The target is the glycine cleavage system transcriptional repressor from an unclassified Thalassotalea, possibly a single domain of it.

Target sequence: MTVQFIATILGEERSGVMRSLAQQTNQLGGIWLDSRVSQLGGRFVGLIKIEIGEDKADELKAFFEHHDGLISHFNDCNDLQQSFALWSLTYEARDKSGLIDQITQVLAEFAIDIDDMESHRYAVVELGQSVLSAYFSLRTPIDFSPEPLQEKLQHIDQQALIEITQMQ

Starting binder sequence: SKRERARELVEKVAEEGLQKRGGNVQDHVDEIEEYVDSDDNILSERAKRFIRRLAKKAKKAAGDLEKAIRYLEFMVVIILNALD

In silico complex, binder last:
Amino acid sequence: MTVQFIATILGEERSGVMRSLAQQTNQLGGIWLDSRVSQLGGRFVGLIKIEIGEDKADELKAFFEHHDGLISHFNDCNDLQQSFALWSLTYEARDKSGLIDQITQVLAEFAIDIDDMESHRYAVVELGQSVLSAYFSLRTPIDFSPEPLQEKLQHIDQQALIEITQMQ
Amino acid sequence: SKRERARELVEKVAEEGLQKRGGNVQDHVDEIEEYVDSDDNILSERAKRFIRRLAKKAKKAAGDLEKAIRYLEFMVVIILNALD
């Protein structure tokens, strides 16, 4: 009998940590069903969905928890039946105070969940100029139409470069 | 030097492309694209991807000079950021 759970991991970027965790999971007969890991500024964070024998789950969790330089947390899987479409949004504009807040507020008004997000600012301090590039992977209603979203986002900044594309 | 090339490119584009009625905006977009594709650039991979997206949009906006200039301006800011 197997169990599934989500491991949340935090650590400093170190060679071999993911390899060590994957190796121990395999040695205990477990499988990584899904994983997302990101690195930023010398730190990493990850979510790993693990399936393993019920009798080995506590041993694997202990390995994660006692792994040097790692902070781990575990949660049960709450996989709701997925009834949504995936879309990407790229928002590129001159930066201004509260821009990300305004974008995410509009997404919430359309009942859109953010599946993934990354953003980058390119600033030239001497000129007082900054440009924002923001990418979002969006979970939308199945019958979602992007034109109303684009219109609302464009209202934030008429000069913004907005691209909304269905992923799959 | 790589930094001198980047500075010369930005100064040329700003004077000729962004100062209205200067050179051909689309030619400057192409010149920045060539810079991005060169081994001499000082740009991160993310900055290069951003500039390539802007260049593609600028080419699609060939009939809309104001929009094309805006894309070119964004590209200049990104290169200036790398020089900072």

All structures and binding outcomes here are computed predictions, and none has been measured in an experiment.

## Round 1

Are Leu54Ile, Ile78Phe and Asn81Asp in the binder a good idea?

Result: A bad idea, as predicted binding drops sharply.

In the starting design, Leu54 on helix 3 only grazes the target. On helix 4, Ile78 and Asn81 rest against target Tyr122, and Asn81 hydrogen-bonds to the backbone of target Ala123. Extra bulk or charge may disturb this patch, but the variant cannot be placed reliably.

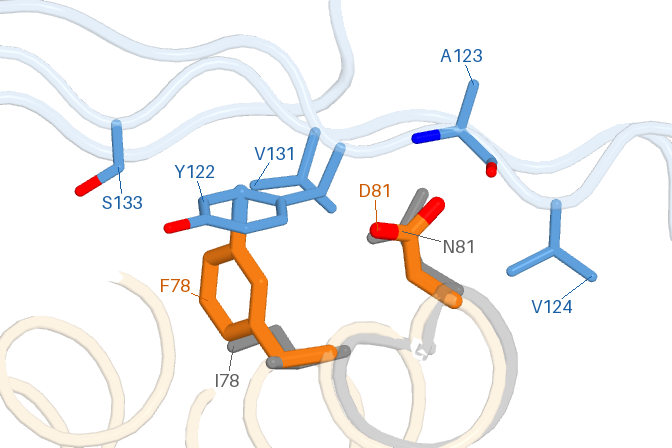
Asn81Asp and Ile78Phe near target Tyr122 and Ala123, with old side chains gray, new ones orange and target residues blue. Here and below, any dashes link polar atoms that lie close in one sampled model; the text follows the consensus of the predictions, so the two can differ.

## Round 2

What do Arg53Ile and Arg70Glu mean for binding?

Result: Greatly reduced predicted binding.

Arg53 forms a salt bridge with target Glu92 and a hydrogen bond with Ser133, neither possible for an isoleucine side chain. Arg70, which lies against target Gln159, has its charge reversed. No dependable pose emerges to show which matters more.

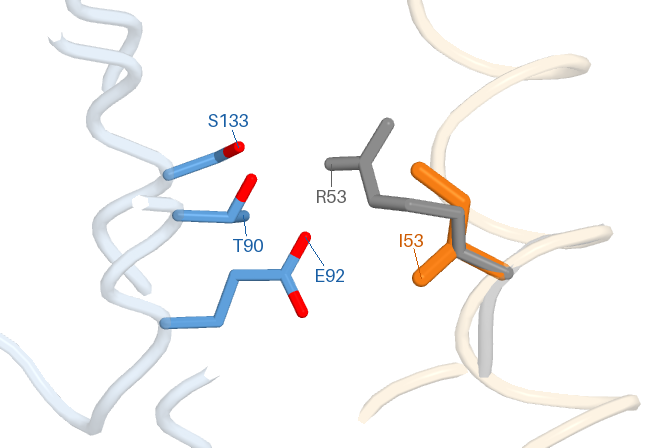
Arg53Ile, overlaid on the earlier pose, with target Thr90, Glu92 and Ser133.

## Round 3

Is the binder weaker or stronger with Phe50Ala, Arg53Met and Phe74Tyr?

Result: Neither, by prediction, so the starting design stays.

Phe50 covers target Glu92, Tyr122, Val131 and Ser133, while alanine reaches only Tyr122. Met53 trades polar bonds for contact with target Tyr135. Tyr74 keeps most of phenylalanine's packing and hydrogen-bonds to the backbone of target Gln159. That bond and gains elsewhere, including a salt bridge from Arg49 to target Glu118, may offset the losses.

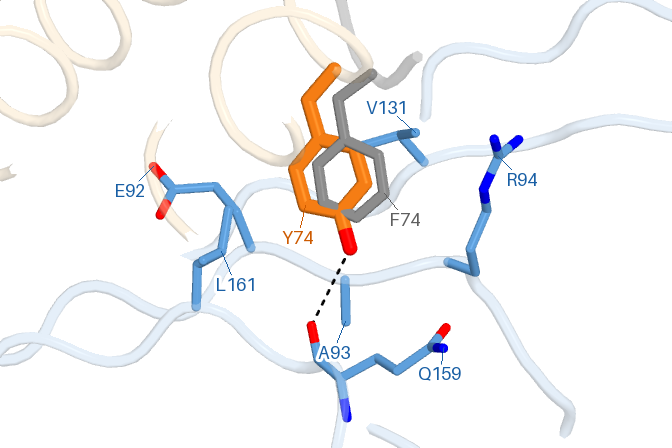
Phe74Tyr among target Glu92, Ala93, Val131, Gln159 and Leu161.

## Round 4

How would binding shift with Phe50Leu, Ile78Leu and Asn81Arg?

Result: It would likely weaken a great deal.

All three original residues touch target Tyr122, so reshaping them together may spoil the fit around its ring. This is only an inference, since the variant's placement is uncertain.

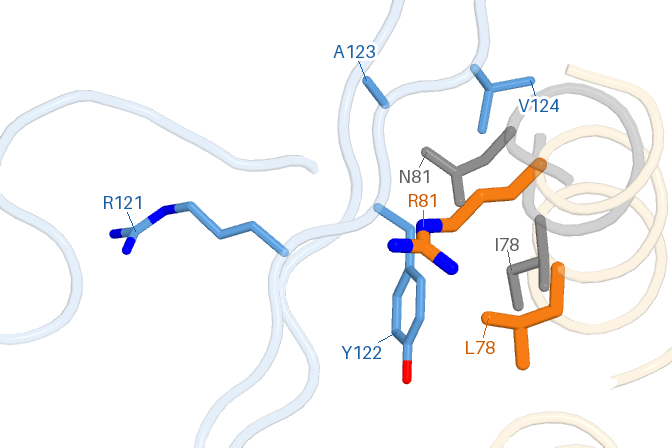
Asn81Arg and Ile78Leu beside target Tyr122 and Ala123.

## Round 5

Would Arg46Lys and Ile78Leu be a good move?

Result: No, predicted affinity falls.

Arg46, on helix 3, has a salt bridge to target Glu118 and a hydrogen bond to His120. Lysine keeps the charge but merely rests against His120, perhaps for want of arginine's branched, bond-donating tip. Leu78 still meets target Tyr122, while Phe50 loses touch with target Val131.

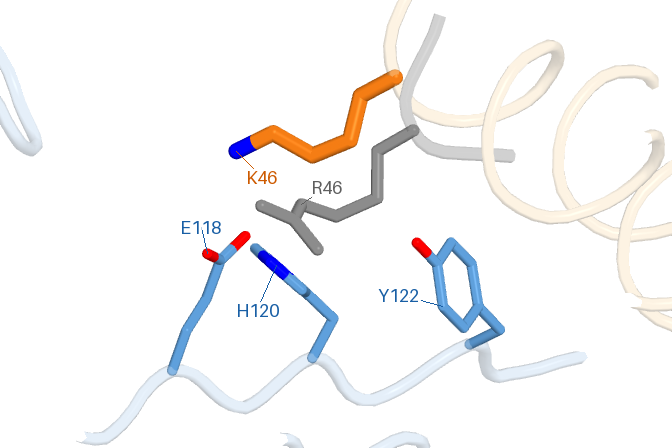
Arg46Lys with target Glu118, His120 and Tyr122.

## Round 6

What is the consequence of Arg46Asn, Tyr71Phe and Asn81Val?

Result: Reduced binding in the prediction.

Asparagine at 46 cannot form a salt bridge, and valine lacks the polar side chain Asn81 offers near target Ala123. Tyr71, which leans on target Leu161, loses its hydroxyl. Without a trustworthy pose, the cause stays open.

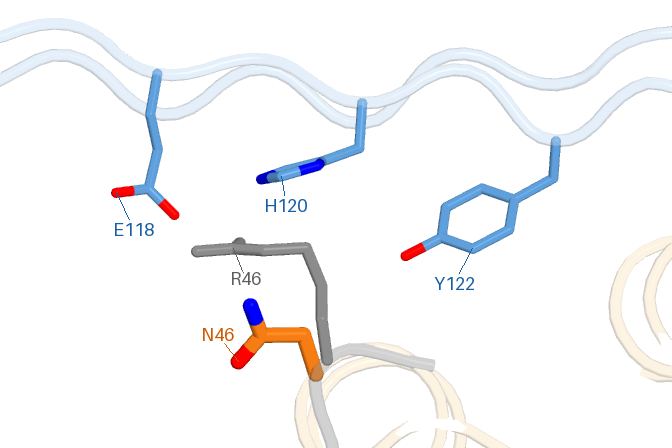
Arg46Asn, overlaid on the earlier pose, near target Glu118 and His120.

## Round 7

Weaker or stronger with Arg46Gln and Asn81His?

Result: Predicted to be much weaker.

Glutamine shortens and neutralises the side chain facing target Glu118 and His120, while histidine puts a ring beside target Tyr122. The variant has no reliable placement, and neither change can be blamed alone.

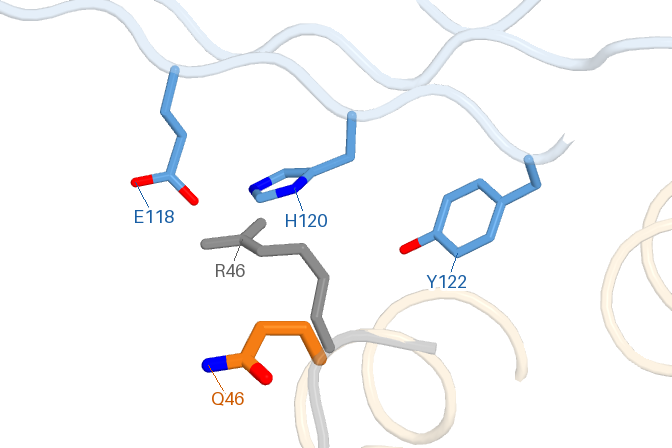
Arg46Gln, overlaid on the earlier pose, near target Glu118 and His120.

## Round 8

Which way would Arg70Lys, Glu73Gln and Leu80Val move binding?

Result: It would probably weaken.

On helix 4, Lys70 still meets target Gln159 and adds a hydrogen bond, and the smaller Val80 still touches target Val124. The clearest loss is Glu73's salt bridge to target Arg94, which neutral glutamine hardly reaches. That may explain the decline.

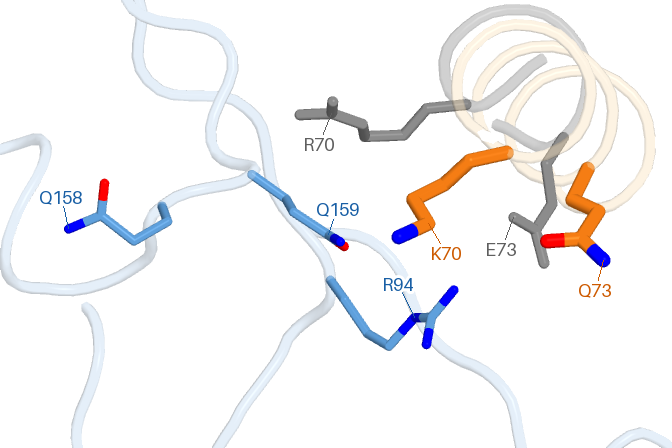
Arg70Lys and Glu73Gln with target Arg94 and Gln159.

## Round 9

Good idea or bad: Phe50Trp, Glu73Asn, Phe74His and Asn81His?

Result: Bad, with a steep drop in predicted binding.

Tryptophan may crowd the space Phe50 fills, and Asn73 lacks the charge to pair with target Arg94. Histidine is more polar than Phe74, which sits against the target's nonpolar Ala93, Val131 and Leu161. No convincing pose is available to test these explanations.

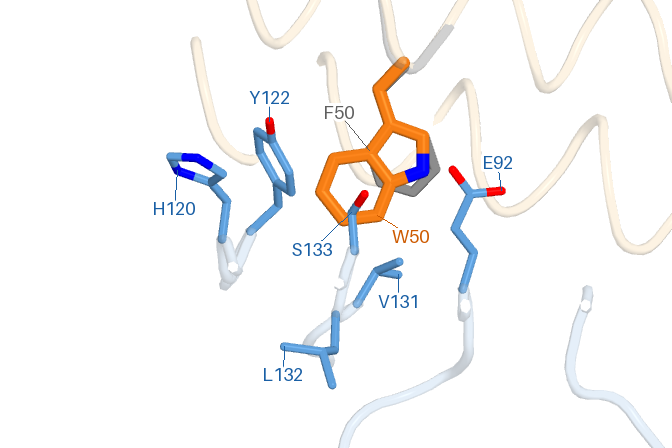
Phe50Trp, overlaid on the earlier pose, among target Glu92, Tyr122, Val131 and Ser133.

## Round 10

What do Leu54Arg, Lys57Tyr and Leu80Val do to binding?

Result: They reduce it, according to the prediction.

Leu54 and Lys57 only brush the target around Glu92 and Leu161, so bulkier replacements may not fit. Valine also offers target Val124 less surface than leucine. The pose is too uncertain to say more.

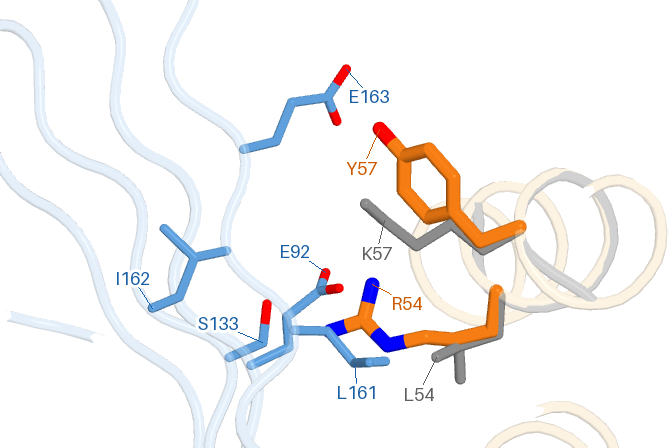
Lys57Tyr and Leu54Arg, overlaid on the earlier pose, near target Glu92, Leu161 and Glu163.

## Round 11

Do Ala14Arg, Ile78Thr and Asn81His make the binder weaker or stronger?

Result: Stronger, by prediction, making this the best design so far.

Position 14, on helix 1, has no steady contact before or after. Thr78 and His81 keep their predecessors' contacts, including the hydrogen bond from 81 to the backbone of target Ala123. Elsewhere, Lys57 bonds to target Thr90, and Lys67 and Arg70 reach target Leu161, although Arg46 loses its salt bridge.

His81 also appears in two unsuccessful variants, so context seems to matter. Perhaps the smaller threonine leaves room for its ring.

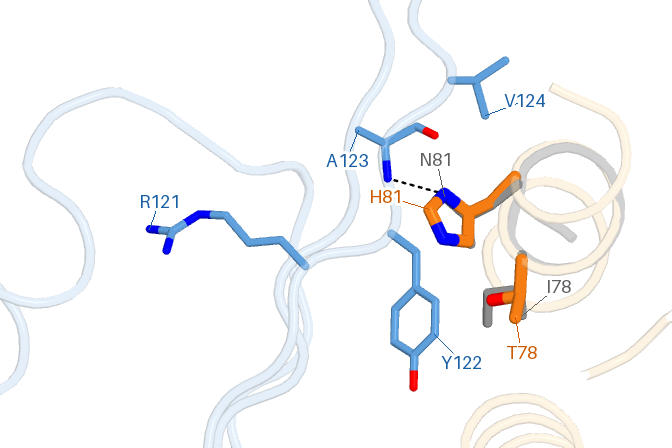
Asn81His and Ile78Thr against target Tyr122 and Ala123.

## Round 12

How would binding respond to Arg46Lys, Arg49Ser, Arg70Lys and Asp84Gly?

Result: It would likely weaken.

Lys46 takes over the salt bridge to target Glu118 that Arg49 gives up, but loses the hydrogen bond to His120. Lys70 lets go of target Gln159 and sits near the like-charged Arg94. At the binder's end, Gly84 removes a repulsion from target Glu126, but also packing on Val124 and a bond to the Val125 backbone. The losses appear to outweigh that relief.

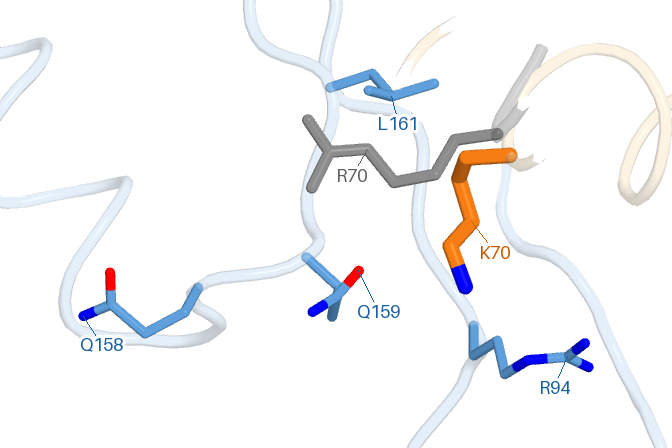
Arg70Lys with target Arg94, Gln159 and Leu161.

## Round 13

Are Lys57Ser and Val77Leu worth making?

Result: Yes, predicted affinity rises, and both are carried forward.

Ser57 exchanges lysine's salt bridges to target Glu92 and Glu163, and its bond to Thr90, for a hydrogen bond to Glu163. Tyr71 now bonds to that glutamate too. Valine at 77 touches target Val131, whereas the longer leucine also reaches Val124, plausibly filling this nonpolar patch better.

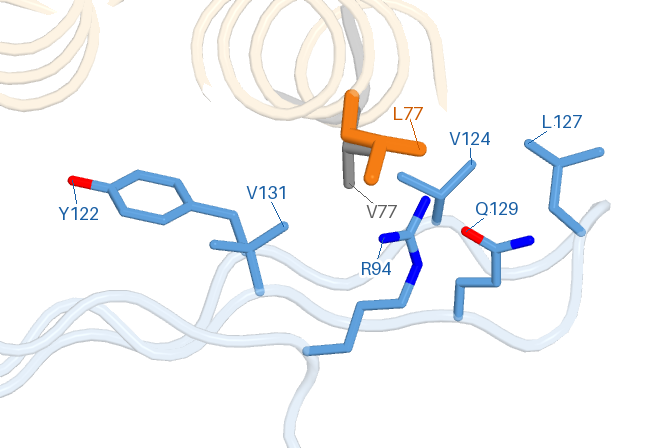
Val77Leu with target Val124 and Val131.

## Round 14

What follows from Ala47Gln, Arg49Lys, Leu80Phe and Asp84Gln?

Result: Enhanced predicted binding, so all four join the best design so far.

Phe80 extends leucine's contact with target Val124 to Glu126 and Leu127. Neutral Gln84 removes the repulsion from target Glu126 and bonds to the backbone of Ala123 as well as Val125. Helix 1 also engages, with Arg7 pairing with target Glu126 and Arg14 resting on Leu127.

These gains probably outweigh Lys49's loss of the salt bridge to target Glu118. Position 47 only skims target Tyr122 either way.

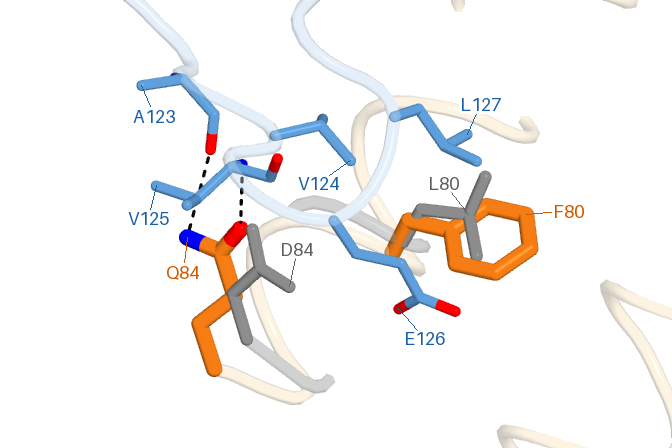
Asp84Gln and Leu80Phe along target Ala123 to Leu127.

## Round 15

Weaker or stronger with Gly23Glu, Lys49Arg and Thr78Ile?

Result: Much weaker in the prediction, so the changes are dropped.

Loop position 23 has no steady contact in either form. Arg49 regains target Glu118, and Ile78 still touches Tyr122. However, Phe50 moves from target Glu92 and Tyr122 toward Glu118, Ser119 and Ala134, and Arg53 loses its salt bridge to Glu92. Bulkier Ile78 might displace helix 3, but losing the loop's flexible glycine could also matter.

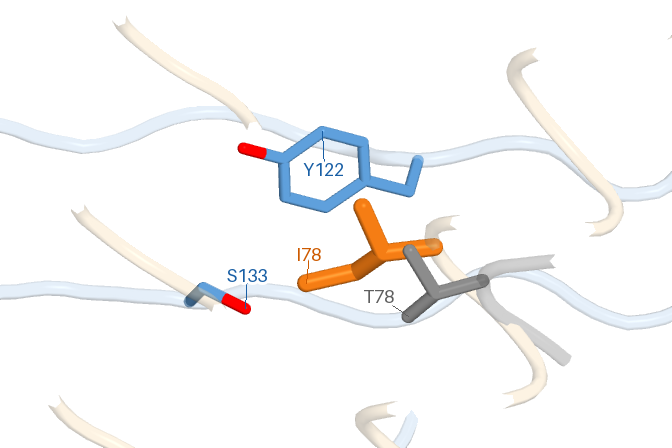
Thr78Ile beside target Tyr122 and Ser133.

## The best design

The round 14 design is the best overall, with a confidently modelled interface and far better predicted binding than the start. It carries Ala14Arg, Ala47Gln, Arg49Lys, Lys57Ser, Val77Leu, Ile78Thr, Leu80Phe, Asn81His and Asp84Gln.

Final binder sequence: SKRERARELVEKVREEGLQKRGGNVQDHVDEIEEYVDSDDNILSERQKKFIRRLAKSAKKAAGDLEKAIRYLEFMVLTIFHALQ

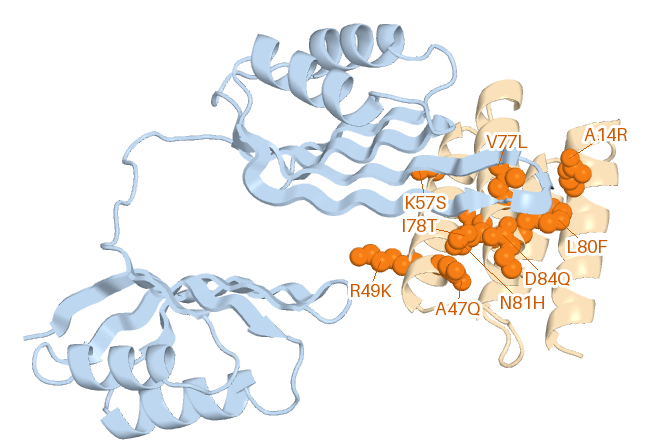
The final complex, with the target pale blue, the binder pale orange and side chains that differ from the start as orange spheres.

## What this target wants

Every round combines changes, so these preferences are inferred. The predictions favor an aromatic centre: binder Phe50 against target Tyr122 and Glu92, and Phe74 against Val131 and Leu161, although Ala50 with Tyr74 is tolerated in one combination. Small Thr78 and His81 suit target Tyr122, with His81 bonding to the Ala123 backbone. Larger nonpolar residues at 77 and 80 cover target Val124, and neutral Gln84 bonds to the nearby backbone.

Around this centre, the predictions favor Arg46 by target His120, Arg53 by Glu92, Arg70 by Gln159, Glu73 by Arg94 and Arg7 by Glu126, with the hydroxyls of Ser57 and Tyr71 meeting Glu163.

They disfavor combinations that replace Arg46 or Arg70, neutralise Glu73, shrink residue 80, or put bulky residues at 54 and 57. Once His81 is present, returning to isoleucine at 78 also looks risky.